Designing a minibinder against SirA

A glutamate on a strand of SirA, the sporulation inhibitor of replication from Bacillaceae, offered a partner both its backbone and its charged side chain. Against it lay a strand of a 63-residue minibinder. All structures and binding effects here came from computation, not experiment.

The target sequence was: MVLIKDAYFDCFLYEDSSLAHYIHHLLEEKKVSLEDDISKLNFDLANHQQVAEMITTNVLGINKVRVYSLKMNQRDFVFIFALSEEEAIQLYEKTFHQKPLNCHESLLDFEFYRGMEVVSFRDRRMEFGCFPAIAGYFSRER

The starting binder was: MPEYKAIRRSIEDEGNGRYLIIATYEDADGNEFTFRFRVAASKPAIQDIADAHIEDGAAILNQ

A model of the two together, with the target as the first chain:
């Protein structure tokens, strides 16, 4: 049994804007609830023009937050979730009181260790309530 | 400074449209580093997606 809430969450996790906005619309119009089985999704019930407008303006804010790798020194890097490279650099400078050596947009699919568990930046991003934010640190041998 | 290059990869089909990509990199001095990526991909697309991720991993290490 797959619930609508599970599909909705996955839309945010994997940045499926169209599906997310359609589900959002049906929830607001009370055509479905989060606890309904996925089979209850019927997009013929949607006002397609209203959904198109919501997608265009990105009411849900999907795919706005990216992850950036900022080089601190020869071996150390900080990862920052931010809306842009500029925002990531601004948080870095505010936090560390110096410029990063460079900045490179990273992939959300990178995994890193948290204790004995492995998590991706994609999963980690869902844990934050506001941005920009420090996502983690990485060091290489040389 | 030694530049890291990919020397090994593995791609594991975890089912349900997910793959685990593990890439090992090595610099000229023999220092190794390993990155992990977990991706949603179709079977026909996984090799191209893995290539792209492994290349980005090298870009991060050599940043």
């Amino acid at each position: 049994m797959v619930l609508i809430k599970d599909a909705y969450f996955d839309c945010f996790l994997y940045e499926d804007s169209s599906l997310a906005h359609y589900i959002h619309h049906l929830l607001e119009e009370k055509k479905v609830s989060l606890e309904d089985d996925i089979s209850k999704l019927n997009f013929d019930l949607a006002n397609h023009q209203q959904v198109a407008e919501m997608i265009t303006t990105n009411v849900l804010g999907i795919n706005k937050v990216r992850v950036y790798s900022l080089k601190m020194n020869q071996r150390d890097f900080v990862f920052i979730f931010a809306l842009s490279e500029e925002e990531a650099i601004q948080l870095y400078e505010k936090t560390f009181h110096q410029k990063p050596l460079n900045c490179h947009e990273s992939l959300l699919d990178f995994e890193f260790y948290r204790g004995m568990e492995v998590v991706s930046f994609r999963d980690r991003r869902m844990e934050f309530g506001c941005f920009p934010a420090i996502a983690g640190y990485f060091s290489r041998e040389r | 400074m030694p530049e890291y290059k990919a020397i090994r990869r593995s791609i594991e089909d975890e089912g349900n449209g997910r793959y685990l990509i593990i890439a090992t990199y090595e610099d000229a001095d023999g220092n190794e580093f390993t990155f992990r990526f977990r991706v949603a991909a179709s079977k026909p697309a996984i090799q191209d997606i893995a290539d792209a991720h492994i290349e980005d991993g090298a870009a991060i290490l050599n940043q």

Each trial mutated the parent, the best binder so far, and was compared with it.

Trial 1 was Phe33→Gln + Ala45→Glu. Phe33 had rested against SirA's Phe138 and Arg140, while Ala45 had no lasting contact. The variant was predicted to bind much more tightly and became the parent. Gln33 kept only the Phe138 contact and Glu45 made none, so the contacts did not explain the gain.

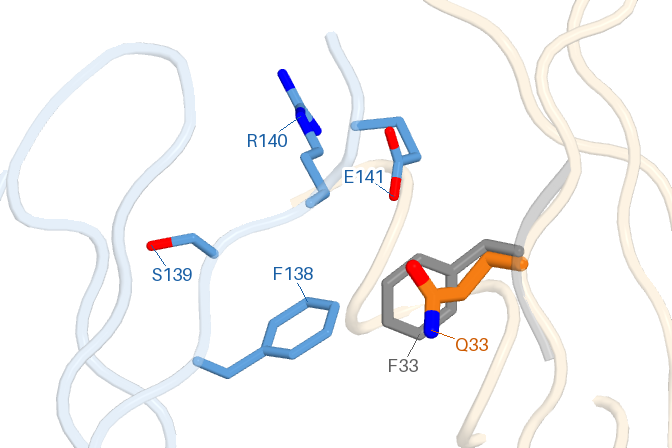
Phe33→Gln near SirA's Phe138 and Arg140, with the old side chain gray, the new one orange and target residues blue. Here and below, any dashes link polar atoms that lie close in one sampled model; the text counts only contacts that most of the models share.

Trial 2 tried Arg36→Lys + His53→Leu. Arg36 had paired backbones and formed a salt bridge with that target glutamate, Glu111, also touching Val118; His53 lay against SirA's Leu107. Binding became far less likely, by the model, and no reliable complex emerged. Lysine kept the charge but perhaps lacked arginine's reach, though Leu53 could equally have been responsible.

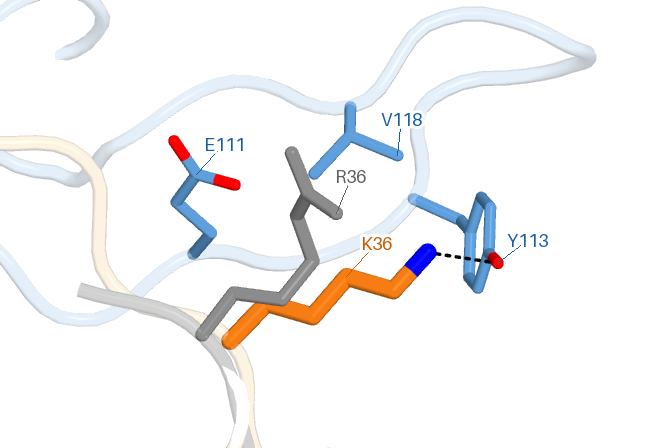
Arg36→Lys beside SirA's Glu111, Tyr113 and Val118.

In trial 3, Leu20→Gln + Ala40→Arg replaced residues that only grazed the target's Glu111 and Tyr14, respectively. The pair was predicted to improve binding and was carried forward. Gln20 hydrogen-bonded to Glu111, while Arg40 lay against Tyr14 and formed salt bridges with SirA's Asp10 and Asp16. The binder's Arg18 also gained a bridge to Asp10. Both mutations plausibly helped by giving acidic groups partners.

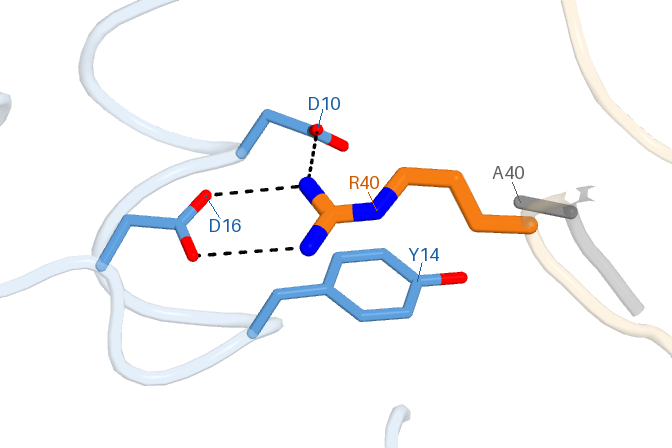
Ala40→Arg with the target's Asp10, Tyr14 and Asp16.

Trial 4 brought Phe37→Val + Ala59→Leu. Phe37 had covered SirA's Asp109 and Phe110, and Ala59 brushed its His104. This was expected to be a much weaker binder, and its placement was uncertain. Valine may have left a hollow where the ring had been, or leucine may have crowded the helix.

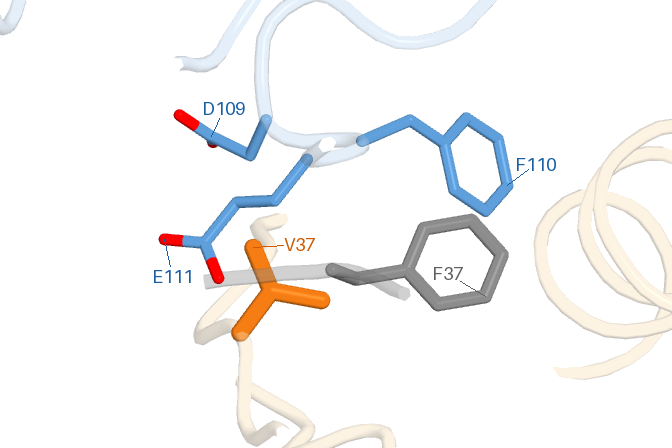
Phe37→Val beside SirA's Asp109, Phe110 and Glu111.

Trial 5 combined Arg36→Lys + Asp56→Phe. Arg36 still held the target's Glu111, and Asp56 hydrogen-bonded to SirA's His104, Ser106 and Leu107 backbone. The model made binding far less likely and found no dependable arrangement. Phenylalanine could not supply those side-chain bonds, but Lys36 was again a suspect.

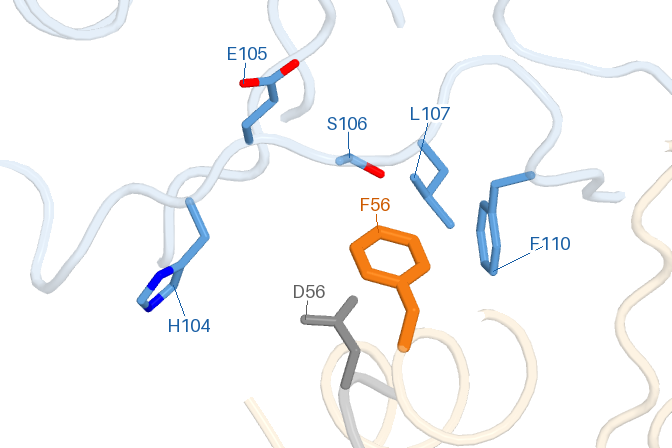
Asp56→Phe near the target's His104, Ser106 and Leu107.

Trial 6 was Gln20→Gly + Leu61→Val. Gln20 had bonded to SirA's Glu111; Leu61 touched its Phe138 and made a backbone hydrogen bond to its Arg140. Predicted binding was much weaker. Gly20 lost contact, Val61 kept only the backbone bond, and the binder shifted, with its His53 leaving the target's Leu107. Shortening both side chains probably removed two supports.

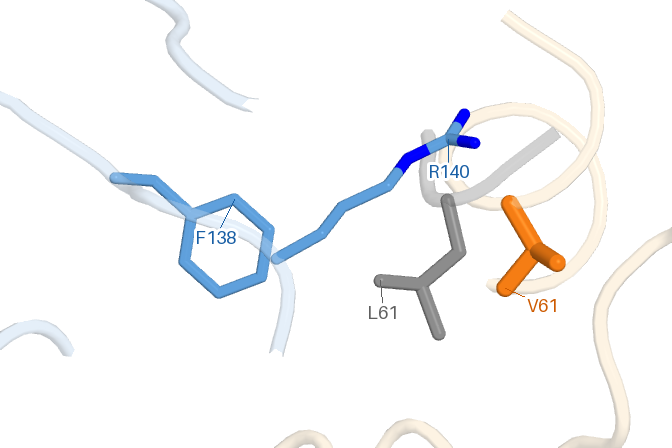
Leu61→Val with SirA's Phe138 and Arg140.

Trial 7 tested Arg38→Val + Arg40→Gln. Arg38 had paired backbones with the target's Asp109 and leaned on Glu111, while Arg40 bridged SirA's Asp10 and Asp16. The mutations were predicted to impair binding. Val38 preserved both contacts, but Gln40 merely skimmed the target's Tyr14, and the binder's Arg18 lost its salt bridge too. Less positive charge facing this acidic surface was the likely cost.

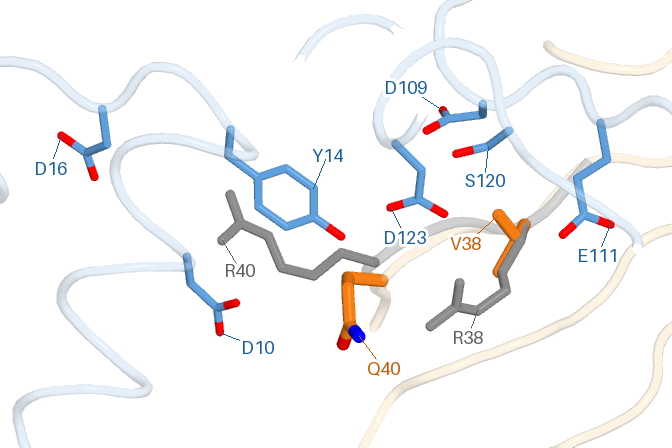
Arg38→Val + Arg40→Gln near SirA's Asp10, Tyr14, Asp16, Asp109 and Glu111.

Trial 8 introduced Tyr4→Gln + Phe35→Met. Tyr4 had lightly touched SirA's loop from Arg140 to Arg142, and Phe35 sat against its Phe110 and Phe138. The variant was far less likely to bind, by the model, which could not place it with confidence. Flexible methionine may have fitted those rings poorly, or Tyr4 mattered more than its contacts suggested.

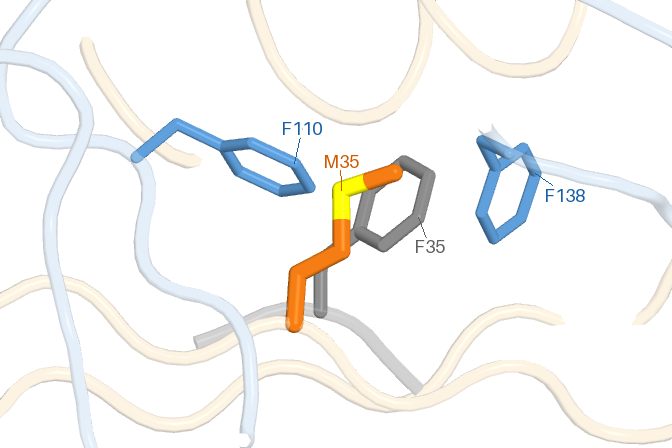
Phe35→Met against the target's Phe110 and Phe138.

Trial 9 made Leu61→Met + Gln63→Leu. Leu61 had contacted SirA's Phe138 and Arg140, while Gln63 lay against its Phe77 and His104 and hydrogen-bonded to Ser69, Lys71 and Asn102. A much weaker binder was expected, with no trustworthy complex. Leucine could not reproduce glutamine's side-chain bonds, a plausible cause, although Met61 was not tested alone.

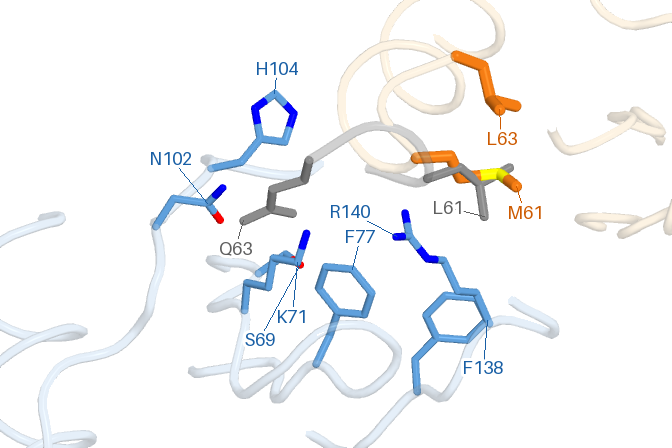
Leu61→Met + Gln63→Leu, laid onto the parent's pose, near SirA's Ser69, Asn102 and Phe138.

Trial 10 joined Phe37→Trp + Ala52→Ser + His53→Glu. Phe37 had touched the target's Asp109 and Phe110; Ala52 and His53 met its Leu107, with His53 also bonding to Asp109. These mutations were predicted to impair binding severely. Trp37 added a Leu107 contact and Ser52 made none, but Glu53 put negative charge beside Asp109, suggesting repulsion. The binder's Arg40 also lost SirA's Asp16.

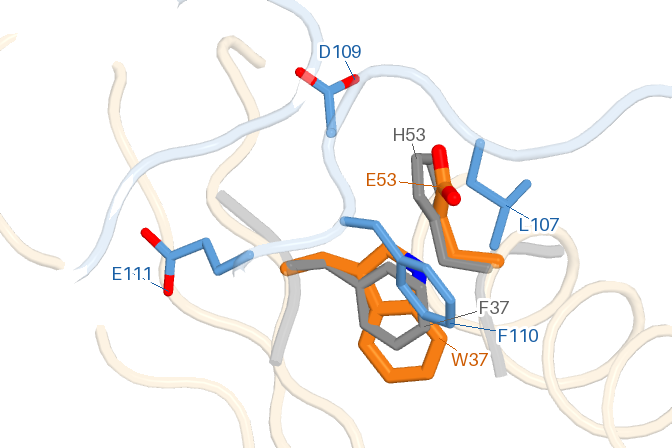
Phe37→Trp + His53→Glu beside SirA's Leu107, Asp109 and Phe110.

Trial 11 was Ser10→Glu + Phe35→Leu + Pro44→Tyr. Of these binder residues, only Phe35 had steadily touched SirA, at Phe110 and Phe138. The variant was predicted to bind more tightly and became the parent. Leu35 met the same rings, while Glu10 and Tyr44 stayed out of contact. The binder's Gln33 gained a hydrogen bond to the target's Glu141 backbone, though Asp56 lost its bonds to SirA's His104 and Ser106. Leucine may have fitted more comfortably, but its share was unresolved.

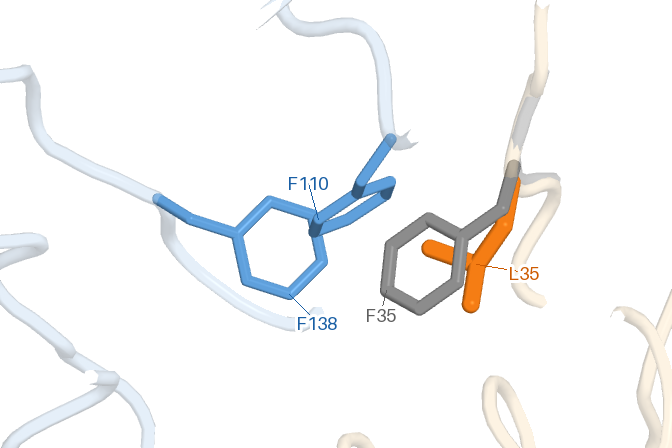
Phe35→Leu with the target's Phe110 and Phe138.

Trial 12 tried Gln33→Arg + Leu35→Asn. Gln33 had met SirA's Arg140 and Glu141, and Leu35 its two phenylalanines. Binding became much less likely, by the model, and the geometry was uncertain. Asparagine probably suited the aromatic patch poorly, and Arg33 may have been repelled by the target's Arg140.

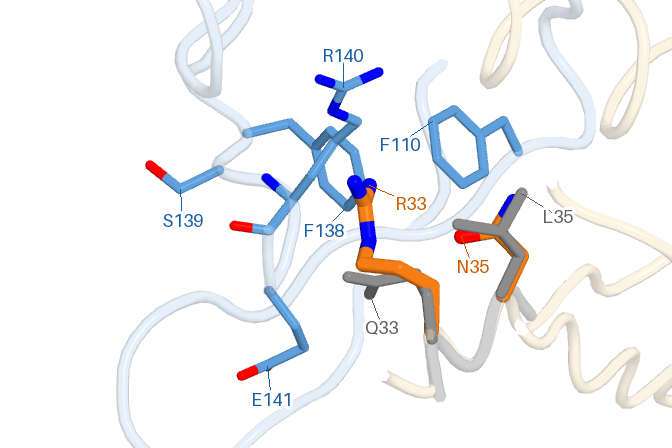
Gln33→Arg + Leu35→Asn, laid onto the parent's pose, near SirA's Phe110, Phe138 and Arg140.

Trial 13 applied Asp56→Tyr + Leu61→Ala + Gln63→Arg. Asp56 had touched the target's Leu107, Leu61 its Phe138 and Arg140, and Gln63 its site around Ser69 and Asn102. The design was predicted to bind far more weakly and found no convincing position. Lost nonpolar surface at 61 or poorly fitting bulk at 56 or 63 could each have contributed.

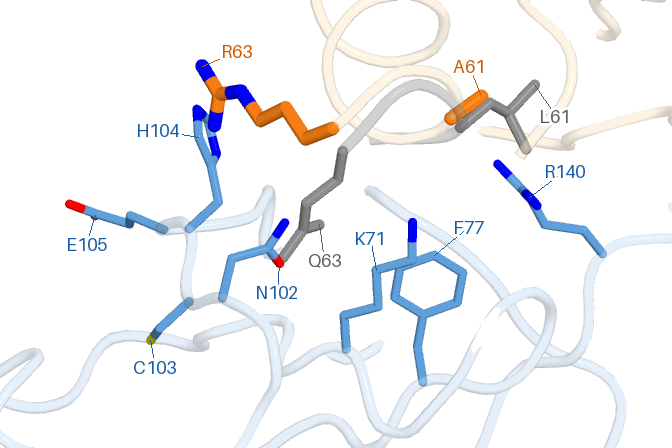
Leu61→Ala + Gln63→Arg, laid onto the parent's pose, near SirA's Lys71, Asn102 and Arg140.

Trial 14 was Phe37→Leu + Val39→Met. Phe37 had spanned SirA's Leu107, Asp109 and Phe110, and Val39 touched Asp109. The result was expected to be a far weaker binder. Leu37 no longer reached Leu107, Met39 still met Asp109, and the binder's Tyr4 and Arg18 lost the target's Arg140 and Tyr14, respectively. The altered side chains may have changed how the strand sat.

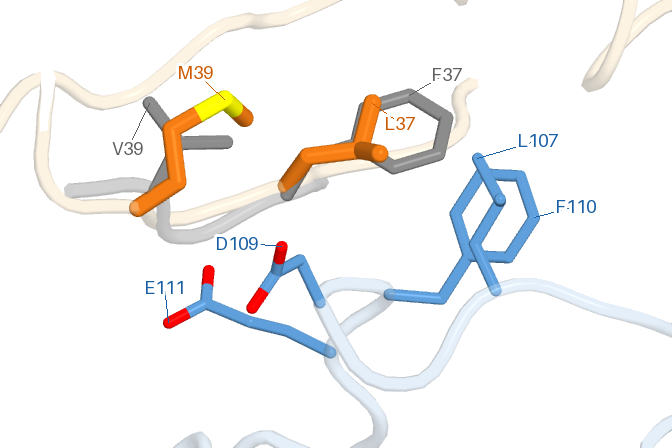
Phe37→Leu + Val39→Met beside the target's Leu107, Asp109 and Phe110.

Trial 15 paired Leu61→Phe + Asn62→Gln. Leu61 had rested on SirA's Phe138 and Arg140; Asn62 had no persistent contact. Predicted binding was much weaker, with no credible complex. Since smaller and larger replacements at 61 had all fared badly, leucine's shape seemed important, though each came with other mutations.

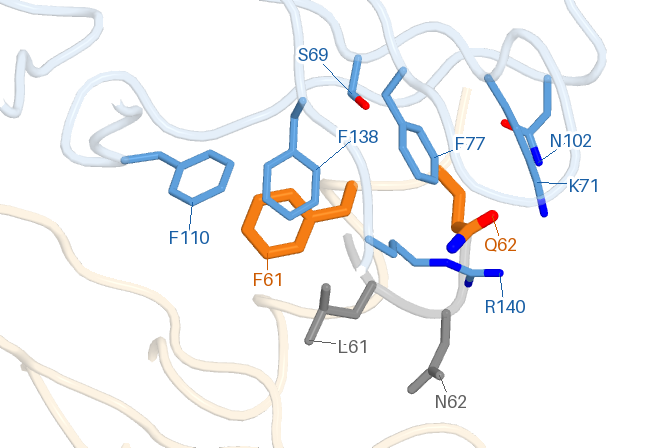
Leu61→Phe + Asn62→Gln, laid onto the parent's pose, near SirA's Phe110, Phe138 and Arg140.

Trial 16 tested Leu35→Phe + Val39→Leu, at positions touching the target's Phe110 and Phe138, and its Asp109, respectively. The pair was predicted to impair binding greatly. Those contacts survived, but the binder's Arg36 lost SirA's Glu111 salt bridge and Val118 contact, and its Tyr4 left Arg140. Earlier parents had tolerated Phe35, so suspicion fell on the longer side chain at 39.

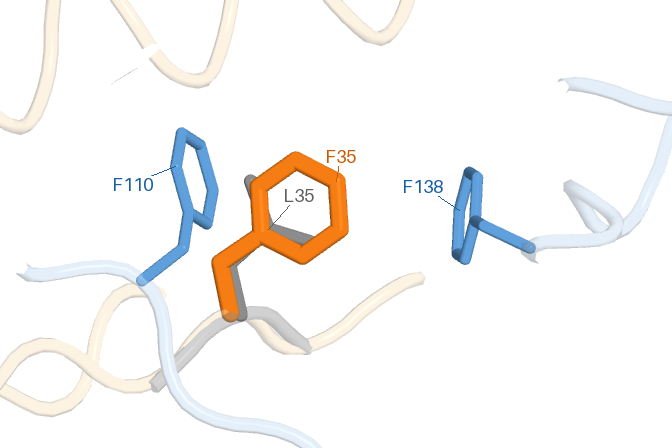
Leu35→Phe against SirA's Phe110 and Phe138.

The best design was that of trial 11, which also carried the mutations of trials 1 and 3. It had a confidently modelled interface and was expected to be a much stronger binder than the start.

Its sequence was: MPEYKAIRREIEDEGNGRYQIIATYEDADGNEQTLRFRVRASKYEIQDIADAHIEDGAAILNQ

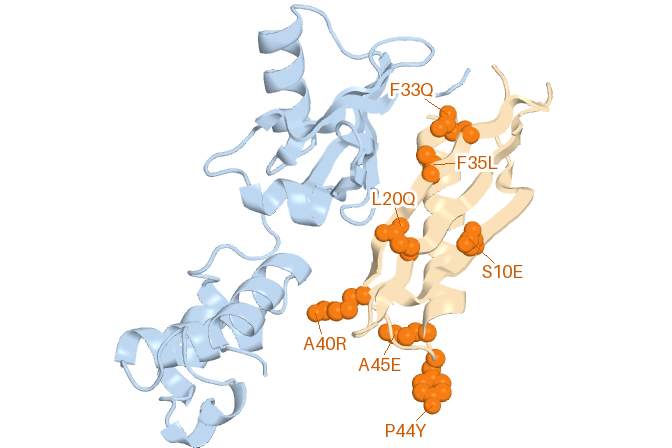
The final complex, with SirA pale blue, the binder pale orange and side chains differing from the start as orange spheres.

Although no mutation was tested alone, the predictions favored a binder strand paired through Arg36 and Arg38 with SirA's Glu111 and Asp109. They favored arginines at binder positions 18 and 40 facing the target's Asp10, Tyr14 and Asp16, and hydrogen-bonding Gln20 and His53 beside its Glu111 and Asp109. Around SirA's Phe110 and Phe138 they preferred nonpolar binder residues, namely Leu35, Phe37, Ile60 and Leu61, with compact Val39 nearby. At the edges they favored Gln33 by the target's Glu141 and Gln63 by its Ser69 and Asn102.

The changes to avoid, by the model, were negative charge beside SirA's Asp109 and, in the binder, removing the interface arginines, a polar residue at 35, longer side chains at 39, aromatics at 56, and reshaping Phe37, Leu61 or Gln63.